# A minibinder against a Sphingomonadales DUF3489 protein

The surface covered by this binder was mostly helical and rich in positive charge, with a strand along one edge. It belonged to a DUF3489 domain-containing protein from Sphingomonadales, and the binder was an 87-residue helical miniprotein.

Target sequence: MTDTTTVEAVPKEKRQTKASKVEALLARNAGATLEQMCEATGWQAHTCRAFMSGLRKKGREIVRETGKAGQSNYRFGAVKAATKAS

Starting binder: SNYLSRREFERIMRITMKFFSMMPYPEDMAEVAIDIYEYVTGRKLGRRRRRAYREVLRVLRRYGGFPSYGDMRRAVREIIRIIMRYQ

Structure prediction before any mutation:
Amino acid sequence: MTDTTTVEAVPKEKRQTKASKVEALLARNAGATLEQMCEATGWQAHTCRAFMSGLRKKGREIVRETGKAGQSNYRFGAVKAATKAS
Amino acid sequence: SNYLSRREFERIMRITMKFFSMMPYPEDMAEVAIDIYEYVTGRKLGRRRRRAYREVLRVLRRYGGFPSYGDMRRAVREIIRIIMRYQ
């Protein structure tokens, strides 16, 4: 009974899912370009666009702005006001 | 020459129709259609992408929606042919 059972190594911290990475980028005040979202996830461009389209379908506003070089920048807009009990 | 092989055409068709079924916004659909074309063919439209986008968007807005799978397939075929002109 001399085998040392090491205390289980501290689990790796939770990894952001690819979806949560895109959501974090969209949540920044500066937002993100499509290229930045693709780089962060490894997704193809059409996959990133479809993901954003799905968020819009669920009621999340995503504002699209065209930059100087013609690239589009994306960020969350105002999502909704909380309903106040009164 | 700006030909698509039958295999490329059908692959673009299949993927595009899948994505169109998930998105109701013609602006997104127009961008996605071009993205899928470039992905499958490995060819970029480059500076002509903007004009292709406007023409594809105009077609999508004219359809207004797709009452049947056959109508969607017909629309996507038209869109692929448009994008090919801007290659």

On the target, the site ran from Gln44 in a loop, through helical Ala45, His46, Arg49, Ala50, Ser53, Arg56 and Lys57, to Arg64 on the strand. All structures and binding effects described here were predicted by computation, and none was measured.

Each trial made two replacements in the parent, meaning the best design up to that point. Replacements always refer to the binder.

## Trial 1: Phe19→Leu and Glu31→Arg

Phe19, in the binder's first helix, lay against target His46 and Ala50. Glu31, in the second, formed salt bridges with target Arg49 and Arg64. Phe19→Leu with Glu31→Arg yielded a binder predicted to grip the target far less firmly than the parent. No reliable pose emerged. An arginine facing arginines would probably be repelled, although the loss of the aromatic ring may also have mattered.

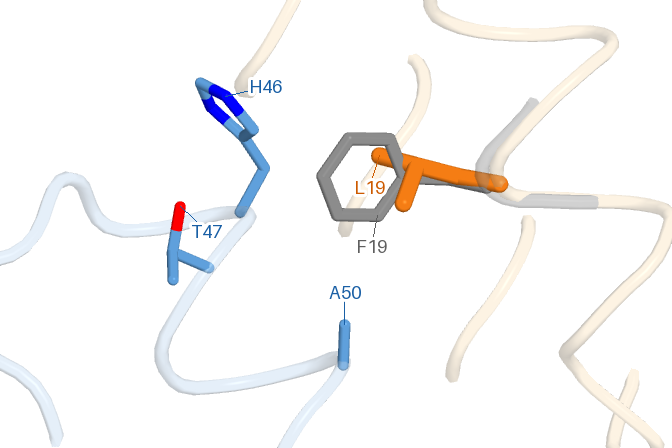
Phe19→Leu laid onto the parent's pose near target His46, Thr47 and Ala50, with the old side chain gray, the new one orange and target residues blue. Each close-up shows one of several predicted models, with close polar atoms joined by dashes; the text goes by what most predictions agree on, which may be fewer bonds.

## Trial 2: Met22→Ala and Ile36→Leu

Met22, in the first helix, grazed target Lys57, while Ile36, in the second, rested on target His46. For this variant, predicted affinity was lower than the parent's. The backbone of Ala22 hydrogen-bonded to Lys57, and Leu36 still met His46, so the contacts did not explain the decline.

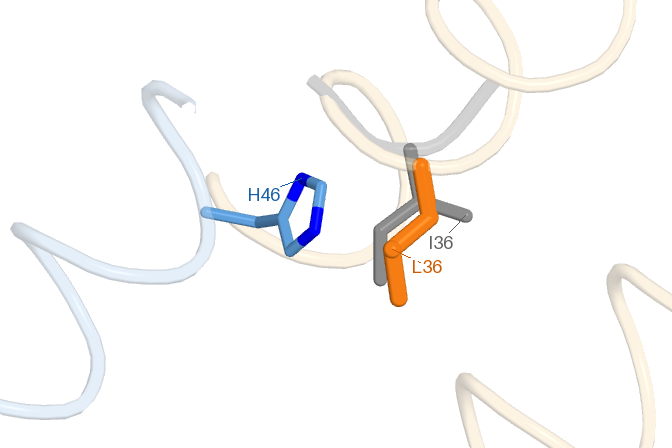
Ile36→Leu beside target His46.

## Trial 3: Tyr25→Asp and Ile83→Leu

Tyr25, in the loop after the first helix, leaned on target Arg56. Ile83, in the fourth helix, had no lasting target contact. With these replacements, the binder was expected to bind much less avidly. Its placement became uncertain. Aspartate might seem a natural partner for arginine, but it lacks the broad ring that probably supported Arg56.

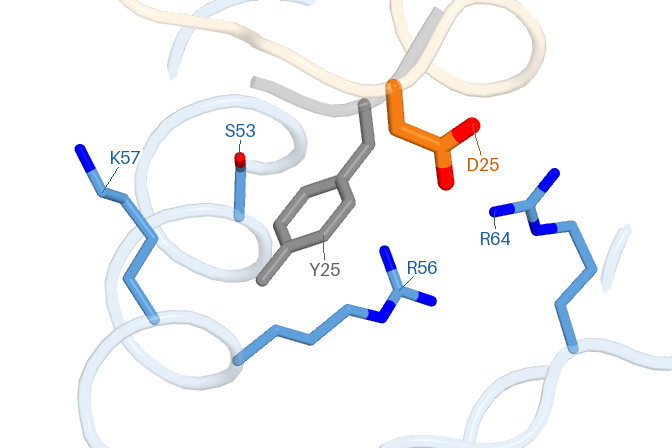
Tyr25→Asp near target Ser53, Arg56, Lys57 and Arg64.

## Trial 4: Met23→Ile and Glu31→Asp

Met23, in the same loop, covered target Ala50 and Ser53, and Glu31 paired with target Arg49 and Arg64. Given Met23→Ile and Glu31→Asp, the model expected improved binding, and the variant became the parent. Both new residues kept the old partners, and binder Asp35 came to rest against target Arg49. Isoleucine, stiffer than methionine, may have steadied the loop while aspartate preserved the charge, but their effects could not be separated.

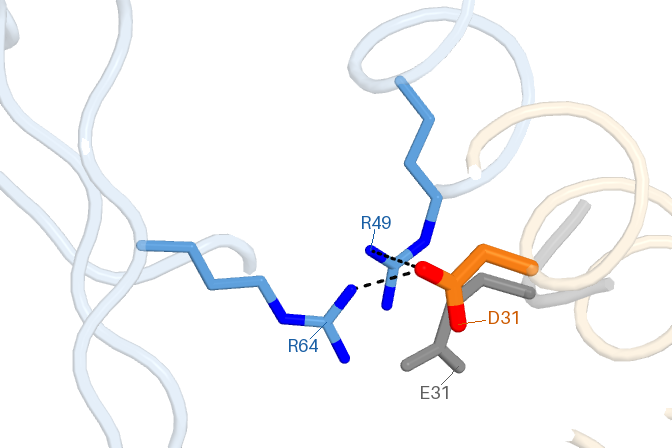
Glu31→Asp with target Arg49 and Arg64.

## Trial 5: Asp28→Trp and Arg49→Tyr

Asp28, in the second helix, hydrogen-bonded to target Ser53 and formed a salt bridge with target Arg56. Binder Arg49, in the third helix, sat near the like charge of target Arg49. After these replacements, the complex was predicted to form far less readily. No dependable binding mode was found. Losing the polar contacts of Asp28 plausibly outweighed any relief from repulsion.

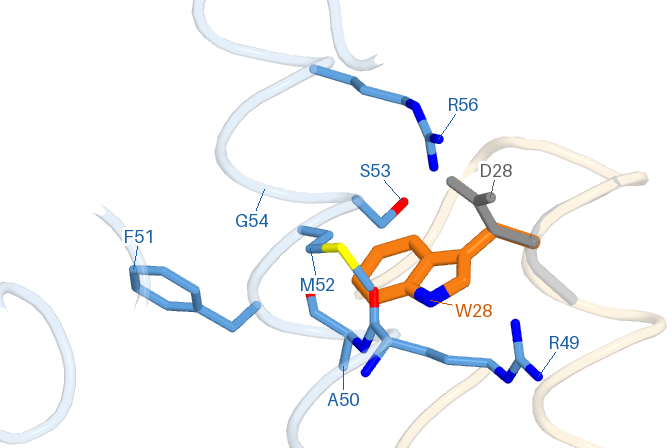
Asp28→Trp laid onto the parent's pose, among target residues including Arg49, Ala50, Ser53 and Arg56.

## Trial 6: Phe19→Tyr and Asp31→Glu

Phe19 now touched target His46, Thr47 and Ala50, while Asp31 bridged to target Arg49 and Arg64. For the variant with Tyr19 and Glu31, computed affinity rose, making it the new parent, with Ile23 carried along. Tyr19 stayed on His46 and Ala50, and Glu31 kept the salt bridges. Binder Tyr25 gained a hydrogen bond to the backbone of target Arg56, while binder Asp35 stopped packing against target Arg49. Position 31 evidently accepted either acid, though the source of the gain remained unclear.

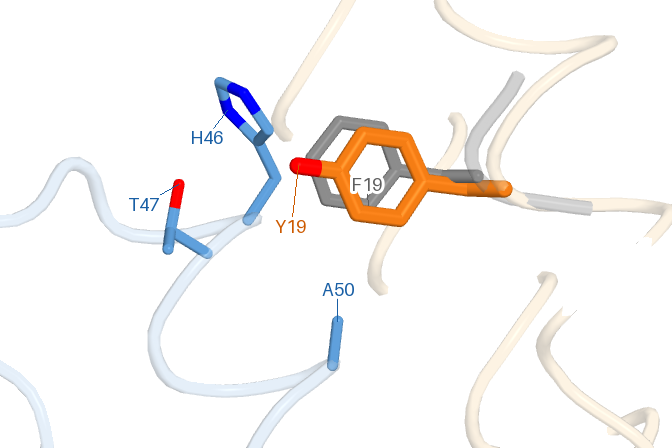
Phe19→Tyr beside target His46, Thr47 and Ala50.

## Trial 7: Glu31→Tyr and Val32→Trp

Glu31 and Val32, neighbors in the second helix, both pressed on target Arg49, and Glu31 also paired with target Arg64. Replacing them gave a binder predicted to hold the target much less firmly. It could not be placed with confidence. The aromatic pair removed a complementary charge and probably crowded Arg49.

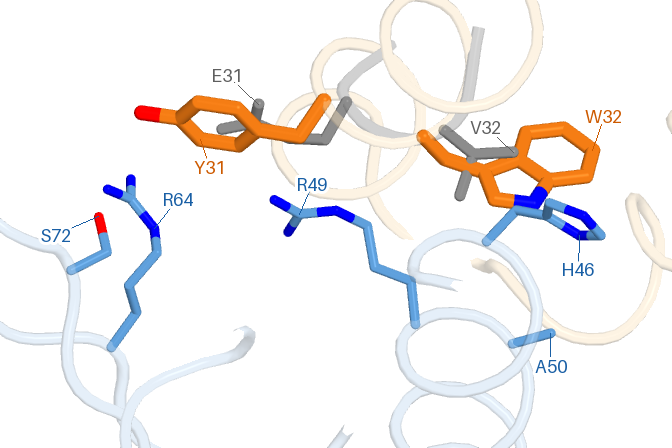
Glu31→Tyr and Val32→Trp near target His46, Arg49, Ala50, Arg64 and Ser72.

## Trial 8: Tyr25→Thr and Arg49→Leu

Tyr25 lay against target Arg56 and Lys57 and hydrogen-bonded to the Arg56 backbone. Binder Arg49 remained near target Arg49. This variant's modelled affinity was far below the parent's, and its pose was unresolved. Threonine retained a hydroxyl but presumably lacked tyrosine's reach and surface. Again, removing the like charge did not rescue the pair.

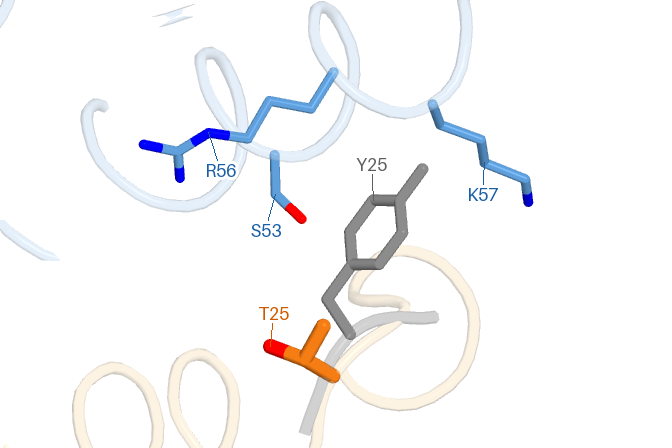
Tyr25→Thr near target Ser53, Arg56 and Lys57.

## Trial 9: Asp28→Gly and Tyr39→Phe

Asp28 engaged target Ser53 and Arg56, and Tyr39, farther along the second helix, rested on target Gln44 and His46. With Asp28→Gly and Tyr39→Phe, the binder was predicted to bind far less avidly. No trustworthy complex resulted. Glycine removed the acid and tends to loosen helices, making it the likelier cause, but the tyrosine hydroxyl was never tested alone.

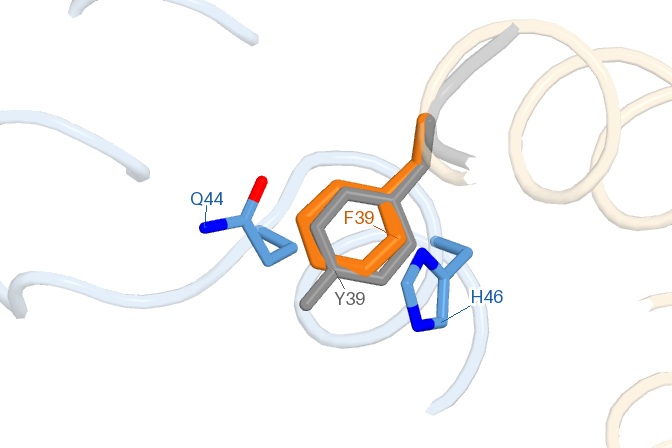
Tyr39→Phe laid onto the parent's pose, beside target Gln44 and His46.

## Trial 10: Ser21→Lys and Pro24→Asp

Ser21, in the first helix, had no persistent target contact, while Pro24, in the loop, touched target Lys57. Given these replacements, the model expected greatly diminished binding. Yet Asp24 formed a salt bridge with Lys57, and binder Tyr19 gained a hydrogen bond to target Thr47. Lys21 just brushed Lys57. The loss of proline's rigidity, or the added positive charge, may have cost more than the new bonds repaid.

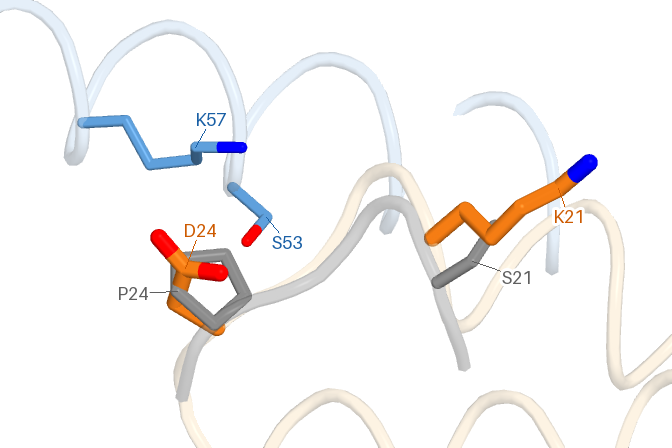
Pro24→Asp and Ser21→Lys near target Ser53 and Lys57.

## Trial 11: Ile23→Phe and Pro24→Ala

In the loop, Ile23 sat on target Ala50 and Pro24 on target Lys57. With both replaced, the complex was expected to form much less readily. The prediction settled on no clear arrangement. A rigid ring may have fitted poorly where isoleucine and methionine had served, and alanine may have loosened the loop.

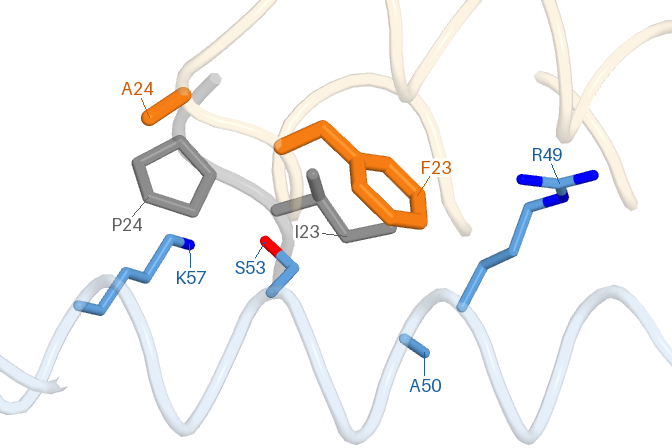
Ile23→Phe and Pro24→Ala near target Arg49, Ala50, Ser53 and Lys57.

## Trial 12: Ile15→Glu and Tyr25→Asp

Ile15, in the first helix, made no regular target contact, whereas Tyr25 lay across target Arg56 and Lys57. For this variant, predicted affinity fell sharply. Neither new acid engaged the target steadily, and binder Asp28 lost its hold on target Ser53. New contacts from binder Met22 to target Lys57 and binder Asp35 to target Arg49 did not compensate. Tyr25 may therefore have helped to seat its neighbors too.

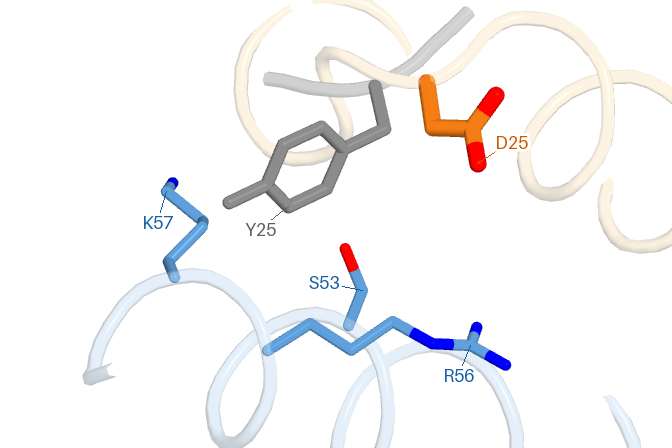
Tyr25→Asp beside target Ser53, Arg56 and Lys57.

## Trial 13: Tyr19→Asp and Tyr25→Phe

Tyr19 covered target His46 and Ala50, and Tyr25 both packed against target Arg56 and bonded to its backbone. The replacements produced a binder with a far weaker predicted grip and no well-defined pose. Aspartate gave up the ring at position 19 and phenylalanine the hydroxyl at position 25, and either loss could have been responsible.

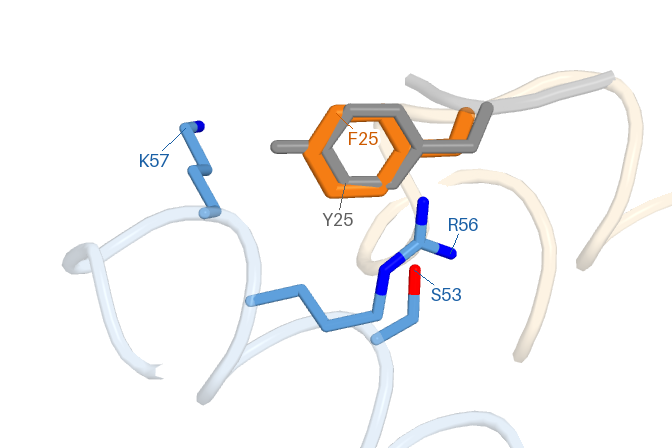
Tyr25→Phe near target Ser53, Arg56 and Lys57.

## Trial 14: Tyr25→Leu and Glu31→Met

Tyr25 contacted target Arg56 and Lys57, while Glu31 paired with target Arg49 and Arg64. The variant's computed affinity was much lower than the parent's, and its position on the target was uncertain. Both replacements offered nonpolar bulk without hydrogen bonds or charge pairing, which was apparently insufficient among these basic residues.

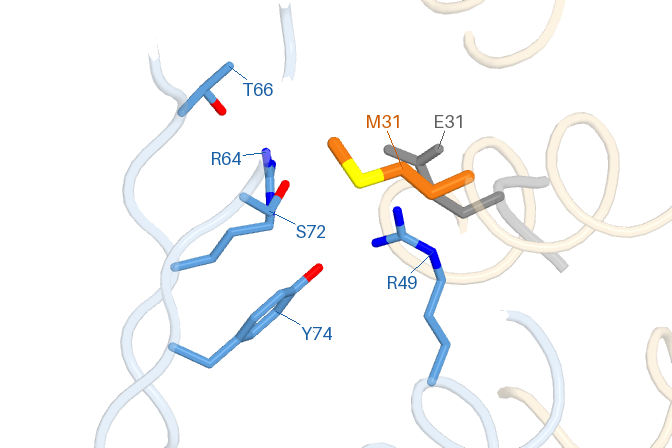
Glu31→Met among target Arg49, Arg64, Thr66, Ser72 and Tyr74.

## Trial 15: Asp35→Leu and Tyr53→Glu

Asp35, in the second helix, touched target Ala45 and His46 and formed a salt bridge with target Arg49. Tyr53, in the third helix, had no stable target contact. With Asp35→Leu and Tyr53→Glu, the binder was predicted to bind far more avidly, and it became the parent.

Leu35 nestled against target Leu34, Ala45, His46 and Arg49, and Glu53 formed a salt bridge with target Arg64. Binder Asp28 now paired with target Arg49, and binder Glu27 with target Arg56. The two Arg49 side chains were no longer close, although binder Tyr25 lost its hydrogen bond to the target backbone. Leucine probably suited a largely nonpolar patch while other acids satisfied the arginines, but neither replacement was tested alone.

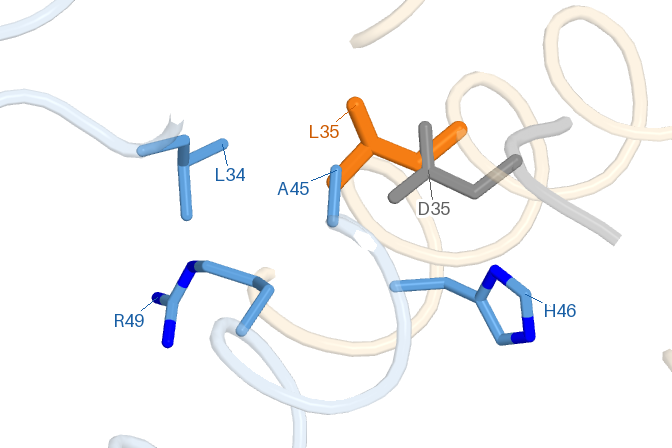
Asp35→Leu against target Leu34, Ala45, His46 and Arg49.

## Trial 16: Glu31→Ser and Leu35→Met

Glu31 bridged target Arg49 and Arg64 and now hydrogen-bonded to target Tyr74. Leu35 occupied the patch beside target Leu34. Given these replacements, the model expected severely diminished binding and offered no credible pose. Short, neutral serine could hardly maintain the glutamate's network, so the suitability of methionine remained open.

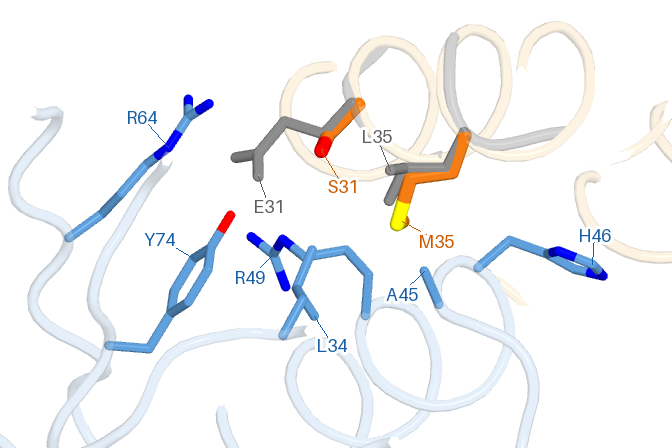
Glu31→Ser and Leu35→Met laid onto the parent's pose, with target Leu34, Ala45, His46, Arg49, Arg64 and Tyr74.

## Trial 17: Ile23→Ala and Arg49→Ser

Ile23 rested on target Ala50, and binder Arg49 only skimmed target Arg64 and Gly70. After both were shortened, the complex was predicted to form far less readily, with no consistent docking. Alanine probably left a gap over Ala50. However, every variant that replaced binder Arg49 had fared badly, so that residue may have mattered more than its contacts suggested.

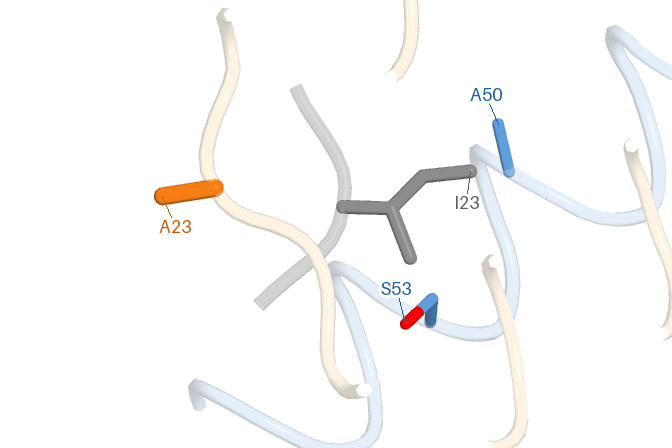
Ile23→Ala laid onto the parent's pose, near target Ala50 and Ser53.

## Trial 18: Ile15→His and Glu53→Trp

Ile15 lightly touched target His46, and Glu53 paired with target Arg64. For this variant, modelled affinity dropped steeply. Neither new residue held a target contact. Binder Glu31 also stopped packing against Arg64, and binder Arg50 against target Thr66. This suggested that Glu53 helped secure the binder along the strand, though His15 may have contributed to the loss.

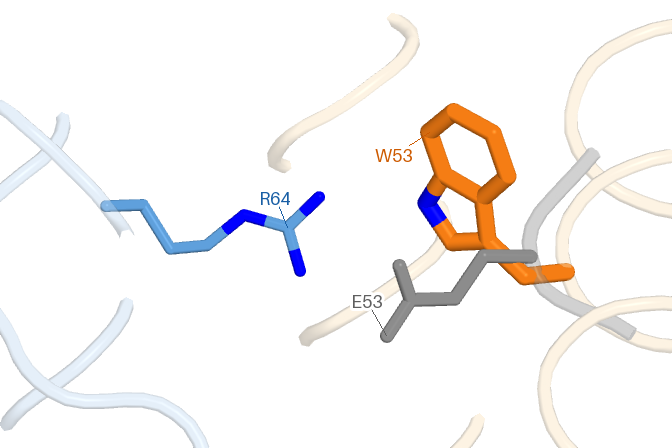
Glu53→Trp near target Arg64.

## Trial 19: Tyr19→His and Tyr25→Glu

Tyr19 lay on target His46 and Ala50 and hydrogen-bonded to target Thr47, while Tyr25 lay on target Arg56 and Lys57. The replacements yielded a binder predicted to grip less firmly than the parent. His19 scarcely reached His46 and Ala50. Glu25 formed a salt bridge with Arg56, but binder Glu27 lost its own. Binder Asp28 and Val32 gained packing against target Arg56 and Ala50, respectively. The likely net effect was an exchange of acids at Arg56, at the cost of aromatic surface.

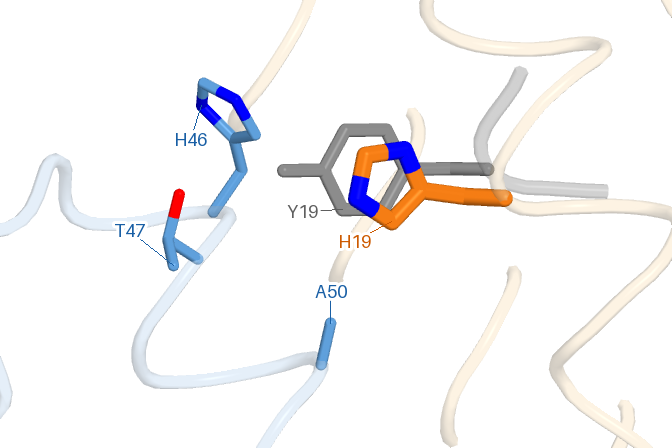
Tyr19→His beside target His46, Thr47 and Ala50.

## The resulting design

The best design came from trial 15. It differed from the start by Phe19→Tyr, Met23→Ile, Asp35→Leu and Tyr53→Glu, and it was predicted to bind far better, with a confidently modelled interface.

Final binder: SNYLSRREFERIMRITMKYFSMIPYPEDMAEVAILIYEYVTGRKLGRRRRRAEREVLRVLRRYGGFPSYGDMRRAVREIIRIIMRYQ

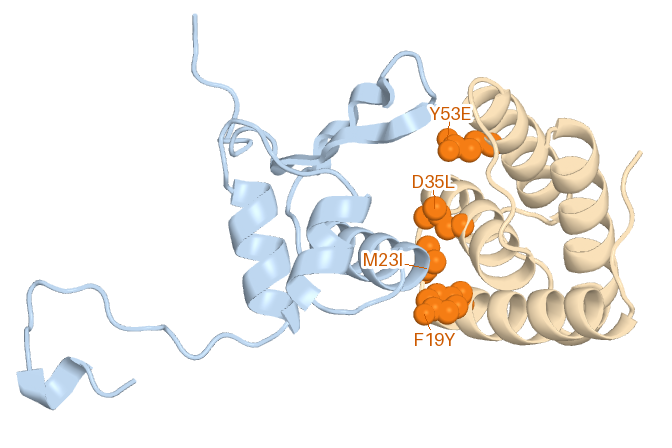
The whole final complex, with the target pale blue, the binder pale orange and side chains that differ from the start shown as orange spheres.

## What the target wanted from a binder

The predictions favored acids facing the target's arginines. Binder Glu27 and Asp28 met target Arg56, Asp28 and Glu31 met target Arg49, and Glu31 and Glu53 met target Arg64. Position 31 accepted glutamate or aspartate, whereas every variant lacking an acid at position 28 or 31 fared far worse.

Beside those charges, the predictions favored well-fitted rings and aliphatic side chains. These included binder Tyr19 over target His46 and Ala50, a medium-sized nonpolar residue such as Ile23 on target Ala50, and Leu35 in the patch by target Leu34 and Ala45. Binder Pro24 and Tyr25 suited target Arg56 and Lys57, while Val32, Ile36 and Tyr39 completed the packing around target Arg49 and His46.

Because replacements came in pairs, these preferences remained inferences. The predictions argued against replacing binder Pro24 or Tyr25, shrinking the ring at position 19, or putting bulky aromatics at positions 23, 28, 31, 32 or 53. They also argued against adding acids merely because the target was basic, since a new salt bridge did not always accompany better predicted binding.